Substitutions in a minibinder directed at a Photobacterium GIY-YIG domain-containing protein

A surface that mixes nonpolar side chains with charged and polar ones poses a chemical problem: a binder must cover the former without stripping the latter of water and leaving them unpaired. Here such a surface lies on a largely helical part of a GIY-YIG domain-containing protein from Photobacterium, and the binder is an 83-residue helical miniprotein.

Target sequence: MEICRKLNEACNSAFEEVLSQSGERVEILDLSKVLFKENGKLITGGLSLGIKLNTTGIYILESPTGELVYVGQGGKQKSTPLNDRILQELRLYTKSPKGSNGGTISKNIQQIDNIKFESKEQWRLFISSYKLKILHSESWEVSINLIEAFIMEAIKPKYNINK

Starting binder sequence: SAERAREKVSDEEAREVLREQIDRYAAVAERLDPDRRRVLRELRRQYEEVEEAIAEGRDLGLTRGFLDFVKRMVGLLIEKILA

All structures and effects described are predictions, untested by experiment. Each variant is made from and compared with the reference, meaning the best design up to that point. Substitutions are always in the binder.

(1) G61S alters a loop glycine that forms a backbone hydrogen bond with target S139, and K80I replaces a helix 4 lysine that contacts target L7 and hydrogen-bonds to the A154 backbone. With both substitutions, the binder's predicted hold on the target loosens, and the starting design remains the reference. The variant cannot be placed reliably, so disruption of either hydrogen bond is only a possible cause.

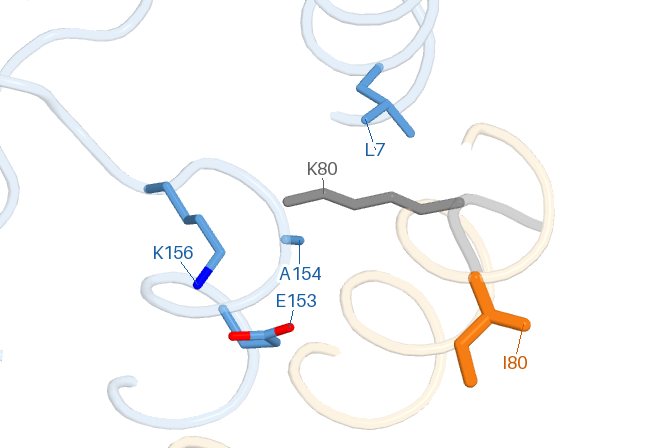
K80I overlaid on the reference pose, with the old side chain in gray, the new one in orange and target L7, E153, A154 and K156 in blue. Here and below, any dashes link polar atoms that lie close in one sampled model; the text goes by what most predictions agree on, which may be fewer bonds.

(2) L77I changes a helix 4 leucine resting against target E153 and A154. The prediction marks this as probably a better binder, and it becomes the reference. I77 keeps both contacts and adds target F150, while binder Y25 gains a hydrogen bond to target E153. Branching closer to the backbone may fit the same nonpolar volume more snugly beside the aromatic ring.

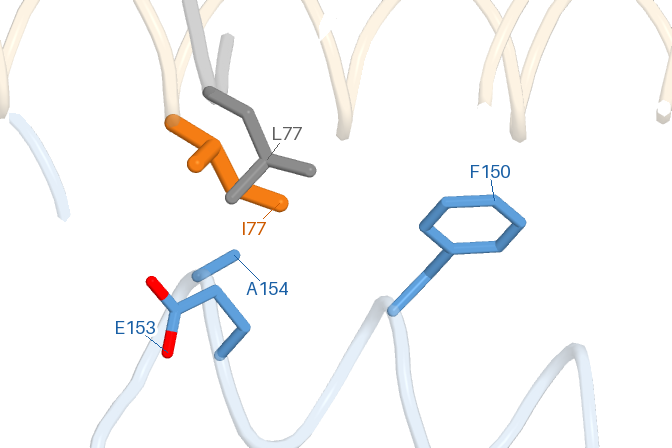
L77I with target F150, E153 and A154.

(3) T63V replaces a loop threonine that only grazes target S22 and E24. Following this substitution, computed binding is greatly reduced, and T63 is retained. No dependable arrangement of the complex emerges. Valine has nearly the same shape but a methyl in place of the hydroxyl, which suggests that polarity matters here, although such faint contacts do not explain the size of the loss.

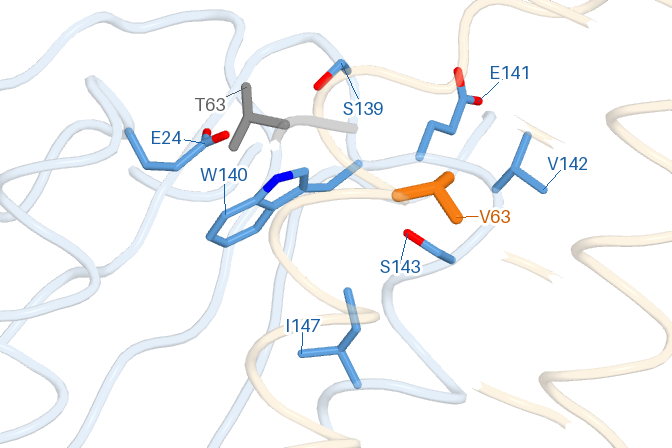
T63V overlaid on the reference pose, near target E24, S139, W140 and S143.

(4) I22L, R58Y and F69M are made together. I22 in helix 2 brushes target L146 and F150, loop residue R58 contacts target V142, and F69 in helix 4 lies against target A14, F15, L19 and I151. As a variant of the reference, this is predicted to be a weaker binder and is set aside. L22 brushes only F150, Y58 stays on V142, and M69 meets target F15 and L135. Losses at positions 22 and 69 may outweigh new packing elsewhere, but no substitution is isolated.

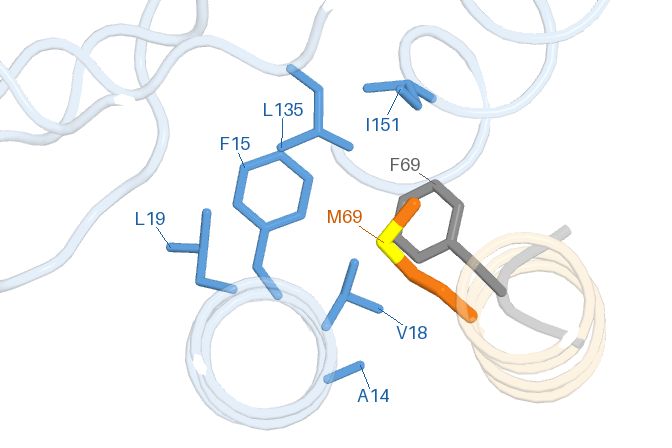
F69M among target A14, F15, L19, L135 and I151.

(5) V39I enlarges a helix 3 residue lying against target E153, while L62F in a loop and E79K in helix 4 alter marginal contacts with target S143 and K6, respectively. As a result, some predicted affinity is lost, and the reference stands. I39 still meets E153, F62 only skims target S139 and S143, and K79 has no lasting partner. The added bulk apparently buys little packing, and a positive charge near K6 may be unfavorable.

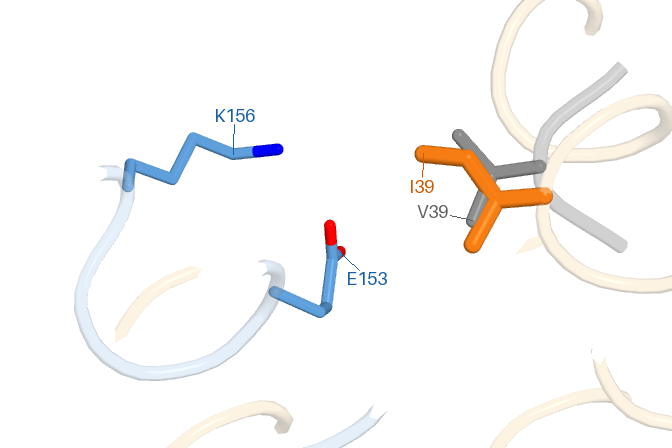
V39I with target E153 and K156.

(6) A53V enlarges a helix 3 alanine that sits against target V142. Here the substitution lowers modelled binding and is not kept. V53 contacts the same residue, but the binder changes position, suggesting that this arrangement leaves too little room for a branched side chain.

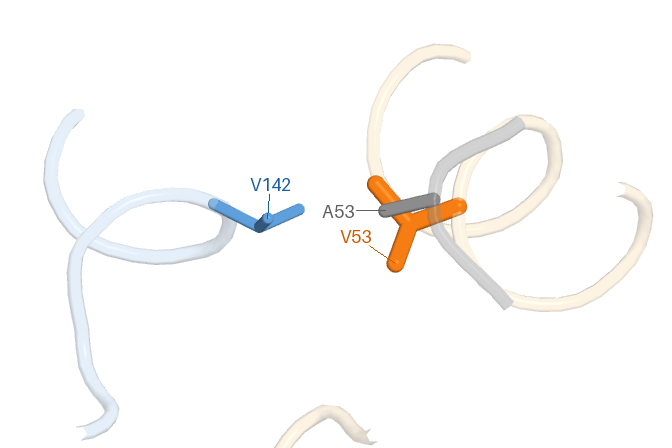
A53V beside target V142.

(7) R6E reverses the charge of a helix 1 residue in light contact with target Q21, S22 and G23. With R6E, the computed hold on the target loosens, so arginine stays. E6 rests on S22, and binder L62 gains contact with target S143. These contacts do not explain the loss, though repulsion from the acidic target E24 is conceivable.

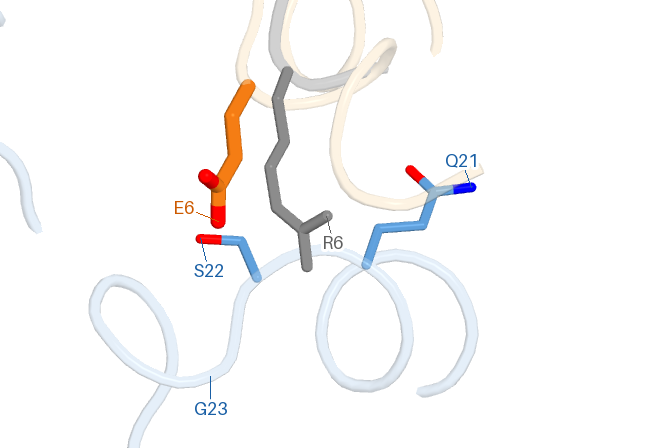
R6E with target Q21, S22 and G23.

(8) L43H and Q46R both fall in helix 3, where L43 covers target A149 and F150, and Q46 contacts target L146 and hydrogen-bonds to N145. The pair is modelled as probably a worse binder and is dropped. R46 forms a salt bridge with target E148 and a hydrogen bond to the N145 backbone, but H43 only grazes target L146, A149 and E153. The new polar interactions may fail to repay the loss of leucine's nonpolar packing.

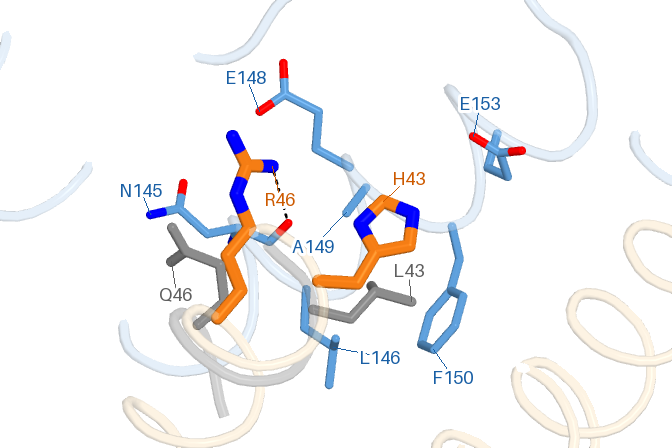
Q46R and L43H with target N145, L146, E148, A149, F150 and E153.

(9) Q46V replaces the same glutamine at target N145 and L146, and E49Q neutralizes a helix 3 glutamate that skims N145. Following these substitutions, predicted binding is enhanced, and both enter the reference. The binder shifts, bringing V46 against target V142 and L146, and Q49 against V142. Binder R38 gains a salt bridge to target E148, while binder L18 and Y25 lose their contacts. Valine plausibly suits its two aliphatic neighbors, although its effect cannot be separated from that of E49Q.

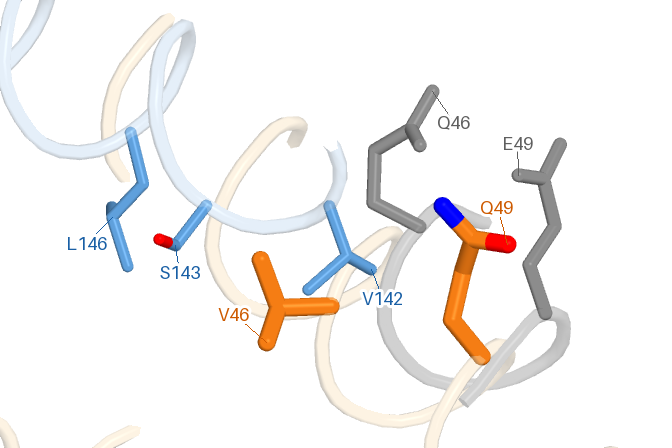
Q46V and E49Q near target V142, S143 and L146, with the old binder overlaid on the new pose.

(10) P34R and R36Q in helix 3 accompany M73Q in helix 4. P34 has no persistent contact, R36 pairs with target E153 but lies near the like-charged K156, and M73 touches target F150. As a variant of the reference, this is expected to be a stronger binder, and all three are carried forward. R34 grazes target N162, Q36 hydrogen-bonds to E153, and Q73 stays on F150. The binder shifts again, losing some contacts, and its D33 and D35 form salt bridges with K156. Removing the charge at position 36 may allow this approach, but the credit cannot be apportioned.

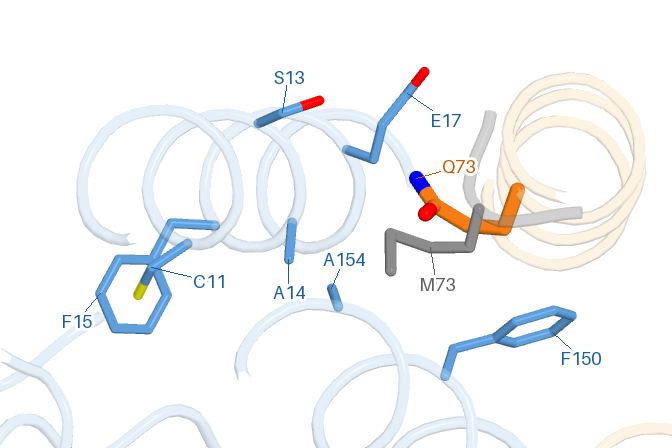
M73Q with target C11, A14, E17, F150 and A154.

(11) F66E and R72M alter helix 4, where F66 lies on target S143, L146 and I147, and R72 hydrogen-bonds to target S13 and forms a salt bridge with E17. As a result, computed affinity is neither appreciably gained nor lost, and the reference is kept. E66 contacts target W140 and hydrogen-bonds to S143, while M72 rests on target A14 and E17. The new interactions seem to offset those surrendered.

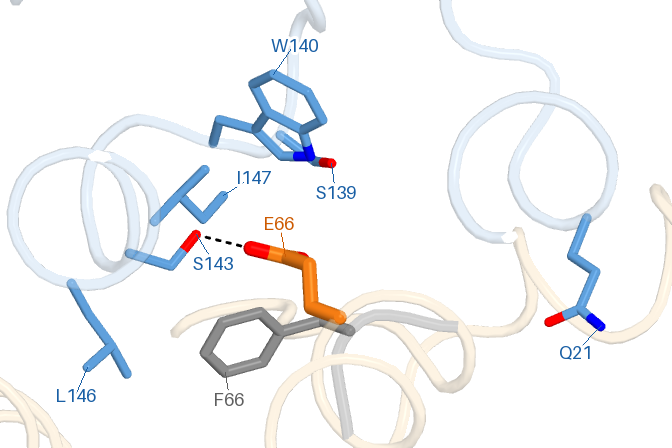
F66E with target W140, S143, L146 and I147.

(12) A2K changes a helix 1 residue with no stable partner, and F69N removes a ring that now contacts target A14, E17, V18 and F150. Here the pair keeps predicted binding about steady and is not adopted. N69 retains only V18, K2 brushes target S20 and Q21, and binder R6 gains target G23. Either the ring is dispensable in this pose or the helix 1 contacts compensate.

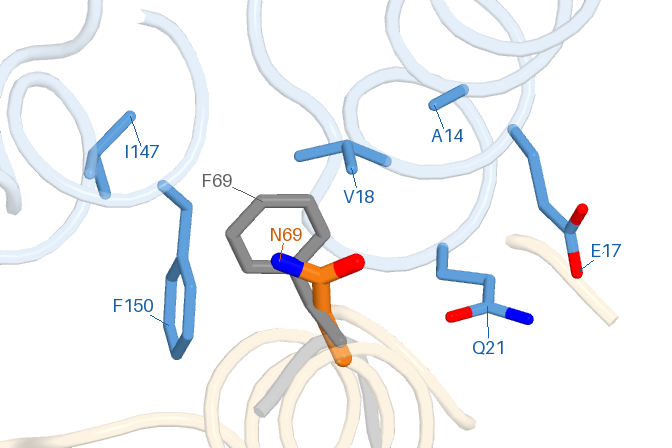
F69N among target A14, E17, V18 and F150.

(13) D33G removes a loop aspartate paired with target K156, and F69Y adds a hydroxyl to the ring lying on target A14, E17, V18 and F150. With these substitutions, the modelled hold is essentially unchanged, and the reference stands. G33 makes no lasting contact, and Y69 keeps V18 and F150. The lost salt bridge may matter little because binder D35 can also pair with K156.

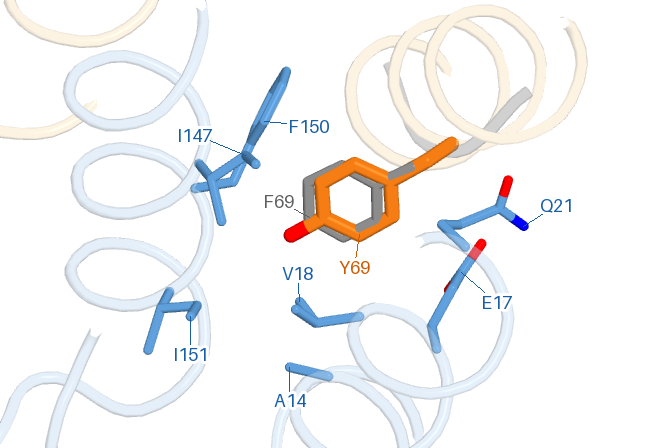
F69Y among target A14, E17, V18, F150 and I151.

(14) A2L alters the unengaged helix 1 alanine, and I77F enlarges the isoleucine against target F150 and E153. This is predicted to be probably a poorer binder, and neither change is kept. L2 grazes target Q21, and F77 adds target A154, but binder D33 and D35 now lie near the like-charged E153. The larger ring may nudge the interface toward this repulsion, although A2L could contribute.

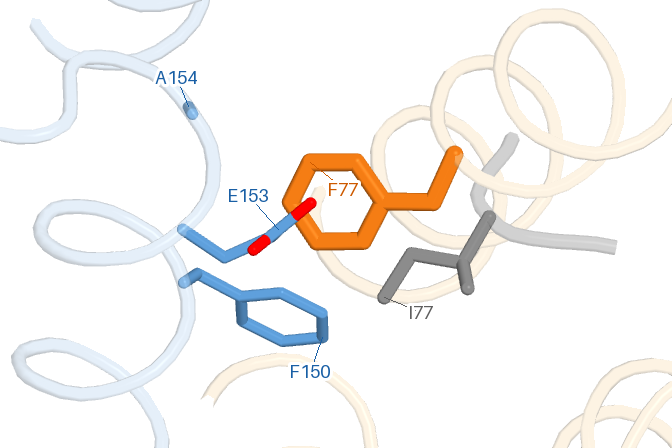
I77F with target F150, E153 and A154.

(15) Q49K adds a charge where helix 3 meets target V142, and F66T shrinks the residue covering target S143, L146 and I147. Following both, expected binding is largely unaltered, and the reference is retained. K49 stays on V142, T66 only skims target Q21 and S143, and binder R34 settles against target N162. Together with variant 11, this suggests that position 66 does not require a ring.

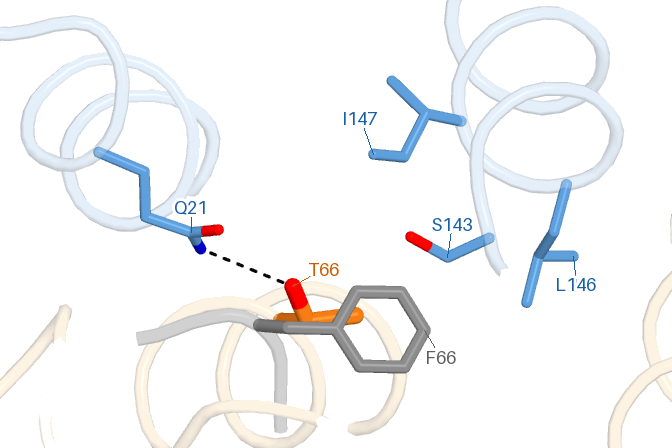
F66T with target Q21, S143, L146 and I147.

(16) R38A truncates the helix 3 arginine that pairs with target E148 and contacts A149. In helix 4, G65L replaces a glycine grazing target S20 and Q21, and F69W enlarges the ring on target A14, E17, V18 and F150. As a variant of the reference, this is a far weaker predicted binder and is rejected. A38 and L65 make only faint contacts, and W69 exchanges E17 for target I147. The binder moves, its Q49 and L60 leaving target V142 and its F66 leaving target L146. The missing salt bridge, the added bulk or both may be responsible.

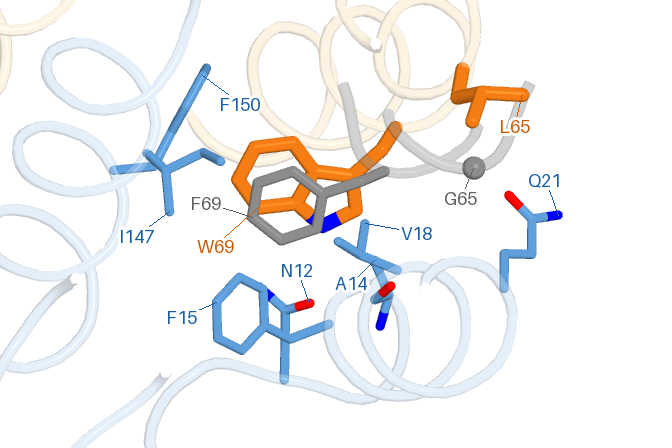
F69W and G65L with target A14, V18, Q21, I147 and F150.

(17) L60A shortens a loop leucine resting on target V142. As a result, little predicted affinity is gained or lost, and L60 is kept. A60 scarcely reaches V142, but binder L62 now contacts it, so the nearby leucine appears to take over the role.

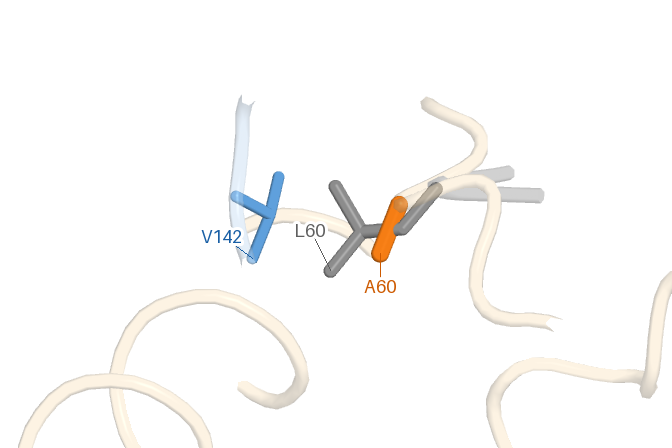
L60A beside target V142.

The best design overall is variant 10, which carries P34R, R36Q, Q46V, E49Q, M73Q and L77I. It is predicted to bind far better than the starting design, and its interface is modelled with confidence.

Final binder sequence: SAERAREKVSDEEAREVLREQIDRYAAVAERLDRDQRRVLRELRRVYEQVEEAIAEGRDLGLTRGFLDFVKRQVGLIIEKILA

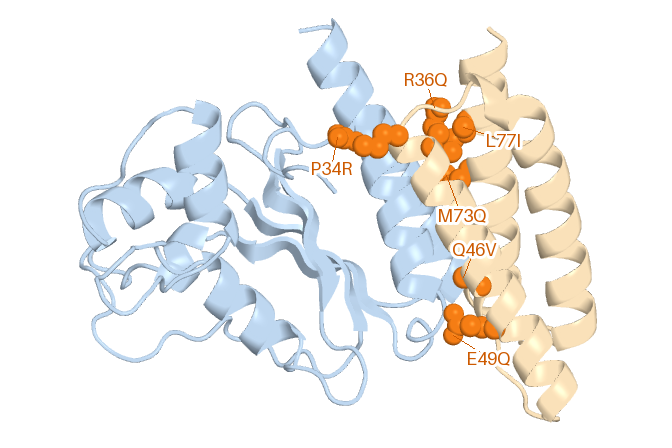
The final complex, with the target in pale blue, the binder in pale orange and side chains that differ from the start as orange spheres.

The predictions favor a binder whose helices 3 and 4 cover target V142, L146, A149 and F150 with moderately sized aliphatic side chains: V39, L43, V46, V70, V74 and I77, the last supported by an isolated substitution. Around this core they favor polar partners for the target's charges, namely binder R38 for E148, R72 for E17, a neutral Q36 and a basic K80 for E153, and an aspartate for K156. Binder positions 60, 66 and 69 tolerate smaller residues in the final pose, although the evidence for 66 and 69 comes from combined substitutions. The predictions argue against removing the T63 hydroxyl, enlarging A53 or making position 6 acidic, each examined in an earlier pose. With less certainty about the individual cause, they also disfavor histidine at 43, phenylalanine at 77, and losing R38 while adding bulk at 65 and 69.